# Side-chain swaps in a minibinder against a Nudix hydrolase domain

A tyrosine sits on a loop of the target, a Nudix hydrolase domain-containing protein, and two helices of an 84-residue minibinder gather around it. Nearby lie a cluster of glutamates, a patch of small and aliphatic strand residues, and several arginines. Every structure and binding outcome here is computed, and none has been measured.

Target sequence: MTDTPDFAAYIAGLPRVLAGAAALFRDAEGRVLLVEPNYREGWALPGGTVESDDGETPRQGARRETAEEIGLDRPLGRLLAVDWVHGPDRPPLVAYLYDGGVLTEDDLKAIRLQEEELLSWRLVPREELTAHLLGALGRRVLAALDVLAEGSGTAELENGHRVG

Starting binder: SLDEIARALLRELIEVLRQAYKLAKAYKKEGDEDLKRQIEEKFEIVGIIYQLILATGNKDIARRFRKIMFTFFEFMDDIDDPEN

This is the structural model for those sequences.
Amino acid sequence: MTDTPDFAAYIAGLPRVLAGAAALFRDAEGRVLLVEPNYREGWALPGGTVESDDGETPRQGARRETAEEIGLDRPLGRLLAVDWVHGPDRPPLVAYLYDGGVLTEDDLKAIRLQEEELLSWRLVPREELTAHLLGALGRRVLAALDVLAEGSGTAELENGHRVG
Amino acid sequence: SLDEIARALLRELIEVLRQAYKLAKAYKKEGDEDLKRQIEEKFEIVGIIYQLILATGNKDIARRFRKIMFTFFEFMDDIDDPEN
């Protein structure tokens, strides 16, 4: 592929989509691990952006972000959901959600938060998830839990709504 | 040092985002055009912070900036979600 100035400008001008990746960790009772960011009210999954310019894949990004955010570095399981997320006045983003597996009591004791950005963590049962996670994120987590319970294929979502 | 500057800029990002979040909640409730303008001003500051972080050369802090913004954008989508 040629890197002439005109072609580089063409590439730089192409539409872009943000890519994010997260992991769904549960305890033995099926409660979901959430983290509390310090820059707004509410809860989120451990995760972050995919650093694709560095050759990082969504799976690698989810693992790296969870290691940074909660101090647990482990291989992730299958892809549970892919969510095409968009809002007003911004480009779309694609969110990848991987199976983080079940955390033991020792795993939970080993959690070390990235305290510069996170206030706390919490295990939240399925029936309380909509009170903790609003909008597309909450629907994405519920869809991922359904995939796990049903043994079905990866959920294809748009703003957290199942389309495939 | 440039690393200390980068870390300070990340802390400033967090504070600016906290302010933007409060304004966004107020705007959803009230619809006031002045609140929308104030939100836009916060995001202009966010853009400046990113450029300053890039100028420090600290790639780790730049990456953390991007991760924070990813989580924040997901939350902004939830505020605007018609089902909320």

That tyrosine is the target's Tyr39. Binder helix 1 lies against its loop, while helix 3 supplies most of the remaining interface. Each step makes its swaps on the parent, meaning the best design so far.

Step 1. K67L with F70A, both in helix 3, is predicted to weaken binding greatly. In the parent, Lys67 forms salt bridges with target Glu65, Glu69 and Glu117, and Phe70 rests on target Gly20, Gly48, Thr49 and Leu93. The variant cannot be placed reliably on the target. Losing the charge, the ring or both could be responsible.

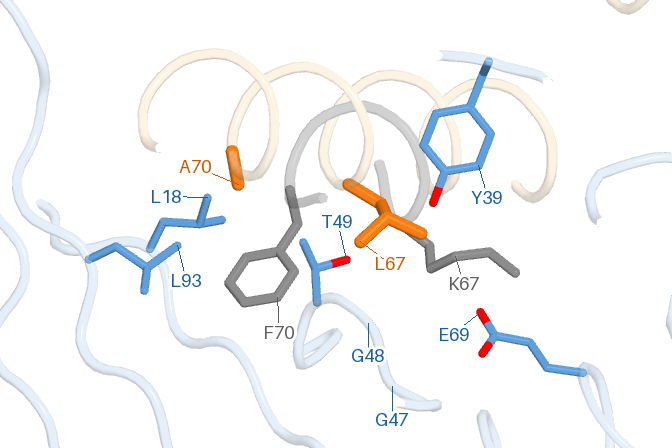
K67L and F70A near target Gly48, Thr49, Glu69 and Leu93, with old side chains gray, new ones orange and target residues blue. Dashes in these pictures mark polar contacts in a single prediction; some don't hold up in repeat predictions, and the text doesn't count them.

Step 2. Between the parent and its D78A variant, the better predicted binder is the variant. Asp78, in helix 3, touches target Leu134 and hydrogen-bonds to the backbone of Ala136; alanine keeps only the leucine contact. A methyl group may suit that nonpolar neighbour better than a carboxylate, which is costly to strip of water. D78A carries forward.

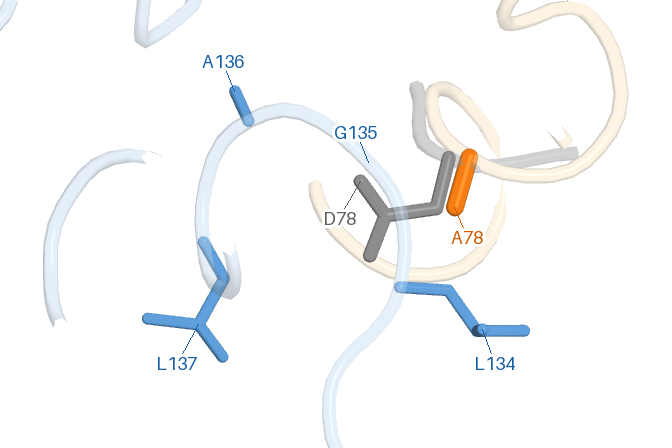
D78A beside target Leu134, Gly135, Ala136 and Leu137.

Step 3. As a variant of the parent, the triple swap Y21D, K67R and F70W is predicted to bind more strongly. Arg67 keeps the lysine's three salt bridges and adds target Glu68, despite approaching the target's Arg64. Trp70 covers much the same strand surface as phenylalanine and extends to target Ala95. In helix 1, Asp21 lies against target Arg40, as the tyrosine did. The broader cation and larger ring plausibly help, though the credit cannot be divided. All three swaps join the parent.

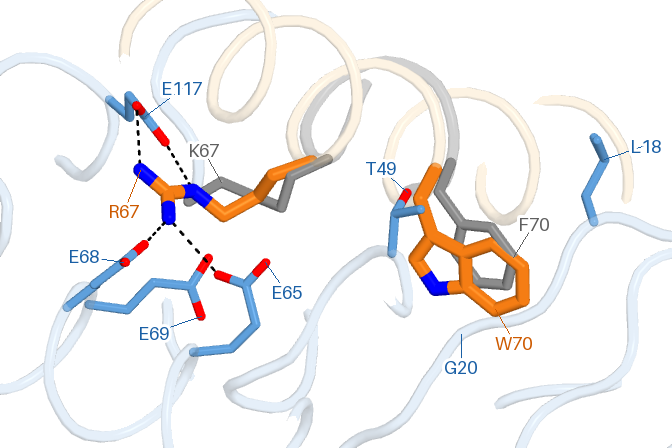
K67R and F70W with target Leu18, Gly20, Glu65, Glu68, Glu69 and Glu117.

Step 4. R67Y and M76Y are built into the parent, giving a far weaker predicted binder. Tyr67 reaches target Gly47 and Gly48 and hydrogen-bonds to Glu69, but all the arginine's salt bridges are gone. Tyr76 only grazes target Asp89 and Arg90, where methionine had no lasting contact. Leaving the glutamates without their countercharge seems the likelier cause.

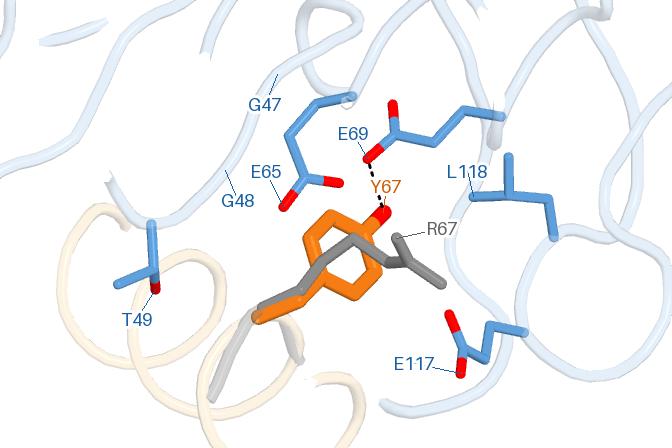
R67Y among target Gly47, Gly48, Glu65, Glu69 and Glu117.

Step 5. I14W with D21R, both in helix 1, weakens predicted binding. Ile14 sits against target Asn38 and Tyr39, whereas tryptophan meets Tyr39 and Glu116. Arg21 still touches target Arg40, now pairing like charges. Either that repulsion or the tryptophan's bulk might explain the loss.

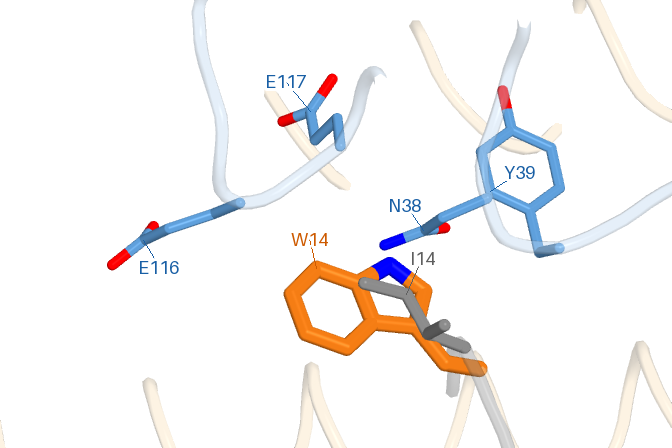
I14W near target Asn38, Tyr39 and Glu116.

Step 6. Of the parent and the variant with F75Y and D81L, neither is predicted to bind better. Tyr75 retains the contact with target Arg40, adding Leu134 and a backbone hydrogen bond with Ala136. In the binder's tail, Leu81 gives up the aspartate's contact with target Gly135 and its salt bridge to Arg139. Gain and loss may cancel, and the parent stays.

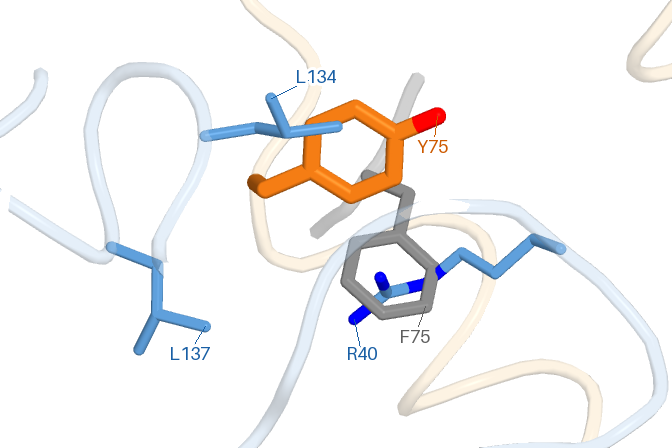
F75Y near target Arg40, Leu134 and Leu137, with the old binder overlaid on the new pose.

Step 7. With T71L and F75D, the design is expected to bind about as well as the parent. Leu71 leans on target Tyr39 as threonine did, and Asp75 adds a salt bridge to the existing contact with target Arg40. Elsewhere, binder Asp77 loses its bridge to target Arg90, perhaps offsetting this. Neither swap is kept.

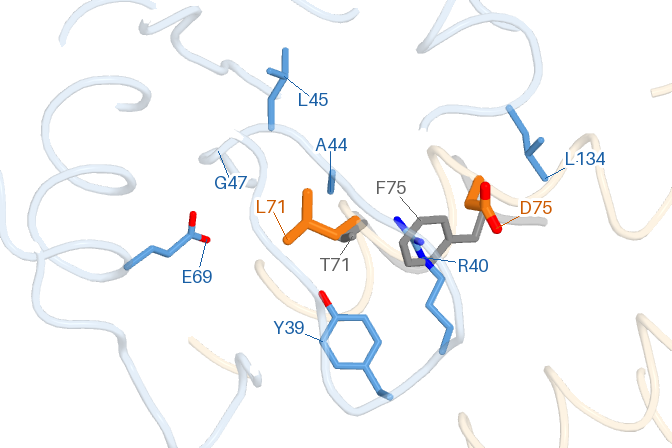
T71L and F75D beside target Tyr39, Arg40 and Leu134.

Step 8. Building L17F and M76S into the parent gives a weaker modelled binder. Leu17 nestles against target Tyr39, but phenylalanine only brushes it, and Ser76 scarcely reaches target Arg90. Binder Phe72 also loses target Tyr39 and Arg40, and binder Lys25 its bridge to target Glu41. The hold on this loop appears to loosen, through either swap or both.

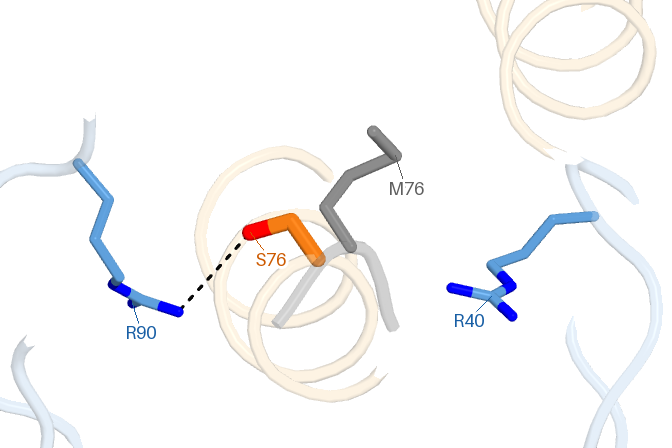
M76S with target Arg40 and Arg90.

Step 9. R67H alone is predicted to weaken binding sharply. Histidine hydrogen-bonds to target Glu65, Glu69 and the Gly47 backbone, but makes none of the arginine's salt bridges. It is shorter and mostly neutral, so this isolated swap suggests that the cluster needs charge and reach, which hydrogen bonds cannot replace.

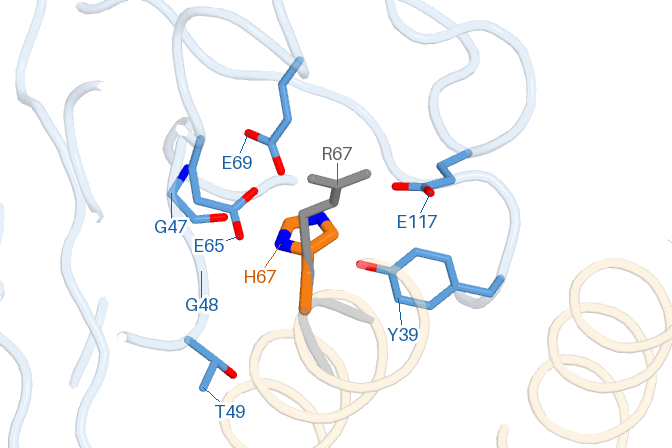
R67H among target Gly47, Glu65, Glu69 and Glu117.

Step 10. Between the parent and the R7N variant, the prediction favors neither. This helix 1 position has no persistent target contact with either side chain, which fits the unchanged result. Arg7 stays.

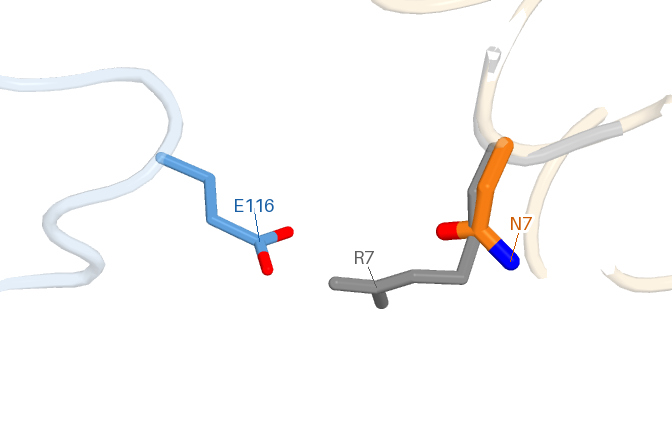
R7N with target Glu116.

Step 11. As a variant of the parent, R63Y with E83A is computed to be about equally effective. Tyr63 gives up a salt bridge to target Glu68, but hydrogen-bonds to Asp54 and removes a like charge beside the target's Arg64. Ala83 drops the tail glutamate's bridge to target Arg139. These trades may balance, and the parent is retained.

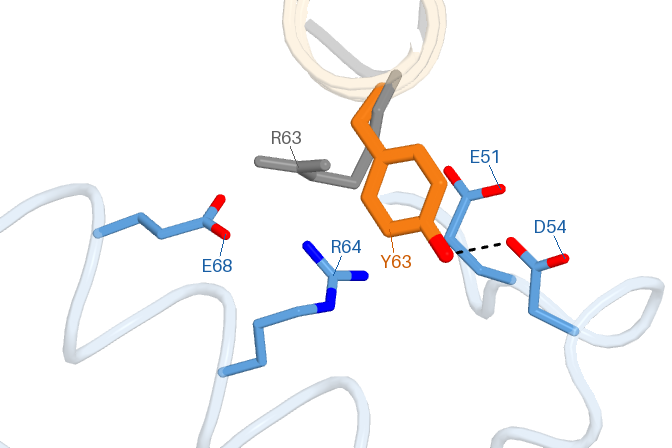
R63Y among target Glu51, Asp54, Arg64 and Glu68.

Step 12. The R64Y and R67Q variant, built from the parent, is predicted to bind far more weakly. The binder's Arg64 pairs with target Glu116 and Glu117, whereas tyrosine makes only glancing contacts. Gln67 hydrogen-bonds to target Glu69 and Glu117 but carries no charge. Both swaps withdraw cations from the acidic region, the probable reason for the drop.

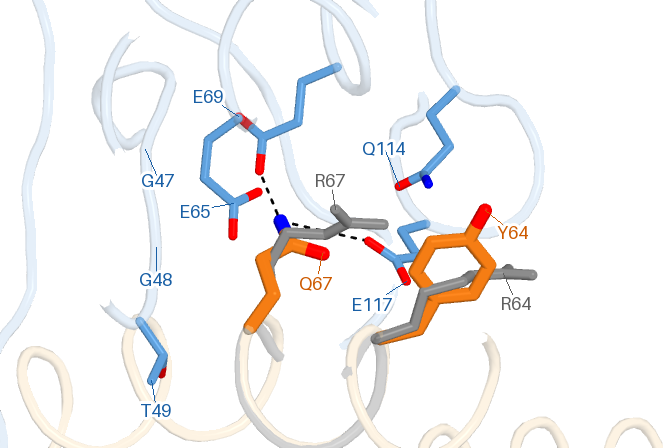
R64Y and R67Q near target Glu65, Glu69, Gln114 and Glu117.

Step 13. R66Y in helix 3 weakens modelled binding. Tyrosine still touches target Thr49, but loses the arginine's backbone hydrogen bond there and its salt bridge to Glu51. Packing alone seems a poor substitute for those polar contacts.

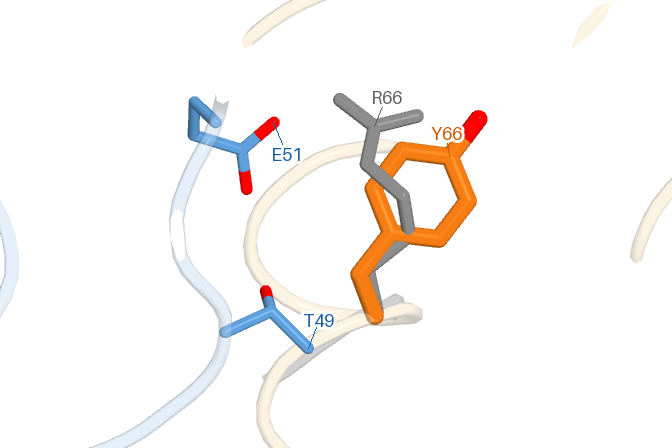
R66Y beside target Thr49 and Glu51.

Step 14. Of the parent and the variant with F73D and F75G, the variant is the better predicted binder. Phe73 lies against target Leu18 and Arg90; aspartate instead forms a salt bridge with Arg90. Gly75 all but abandons target Arg40, while binder Thr71 gains a backbone hydrogen bond to that arginine and binder Glu74 meets target Leu137. The new charge pair may help, or removing the rings may let helix 3 settle better. Both swaps carry forward.

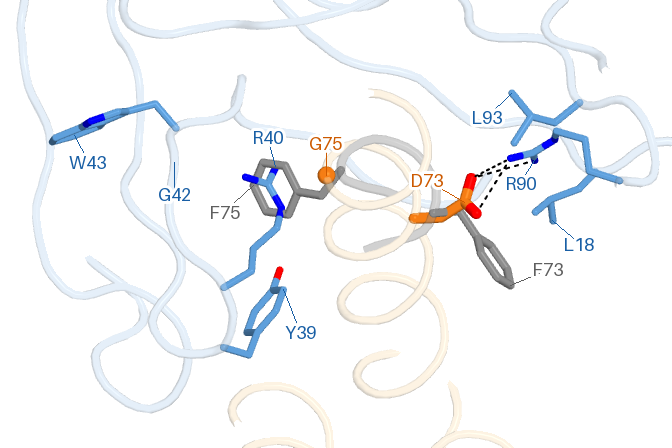
F73D and F75G near target Leu18, Tyr39, Arg40 and Arg90.

Step 15. With A24M and D73K, the design is expected to match the parent. Binder position 24 has no regular target contact before or after. Lys73 exchanges the bridge to target Arg90 for contact with Leu18, suggesting that this salt bridge is dispensable. Neither swap is kept.

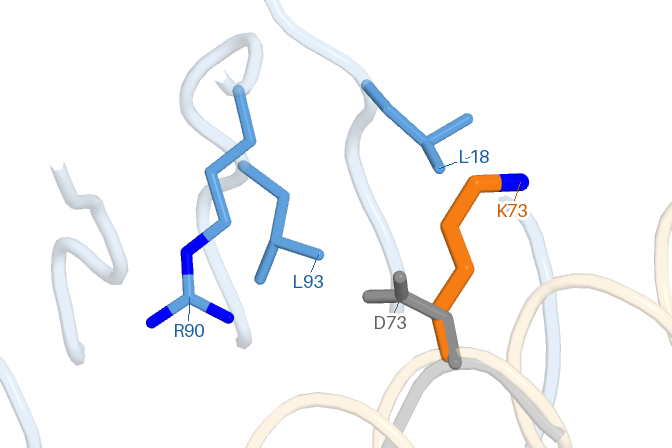
D73K with target Leu18, Arg90 and Leu93.

The best design overall comes from step 14. It carries Y21D, K67R, F70W, F73D, F75G and D78A, and is predicted to bind far better than the start, in a confidently modelled pose.

Final binder: SLDEIARALLRELIEVLRQADKLAKAYKKEGDEDLKRQIEEKFEIVGIIYQLILATGNKDIARRFRRIMWTFDEGMDAIDDPEN

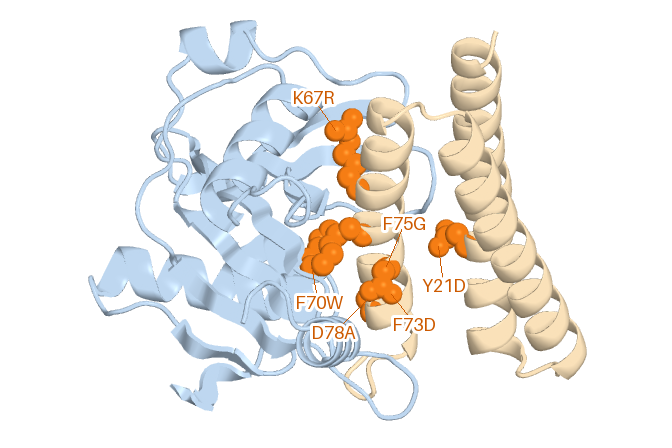
The final complex, with the target pale blue, the binder pale orange and side chains that differ from the start as orange spheres.

Above all, the predictions favor a long cation at binder position 67, where arginine engages target Glu65, Glu68, Glu69 and Glu117. Every variant lacking one fares far worse, although only histidine is tested alone. They also favor Arg66 opposite target Glu51 and, on evidence from combined swaps, binder Arg64 opposite target Glu116 and Glu117, with a large aromatic at binder position 70 over the strand patch.

Around target Tyr39, the favored designs keep binder Ile14 and Leu17. Variants with aromatics there are predicted to bind worse, though their companion swaps, D21R and M76S, may share the blame. Farther along helix 3, alanine is preferred to aspartate at 78, and the best design pairs Gly75 with Asp73, where lysine also appears tolerated. Binder positions 7, 63, 71, 81 and 83 look permissive in the combinations tried. The main thing to avoid is trading the central cations of helix 3 for neutral side chains, even ones that still pack or hydrogen-bond.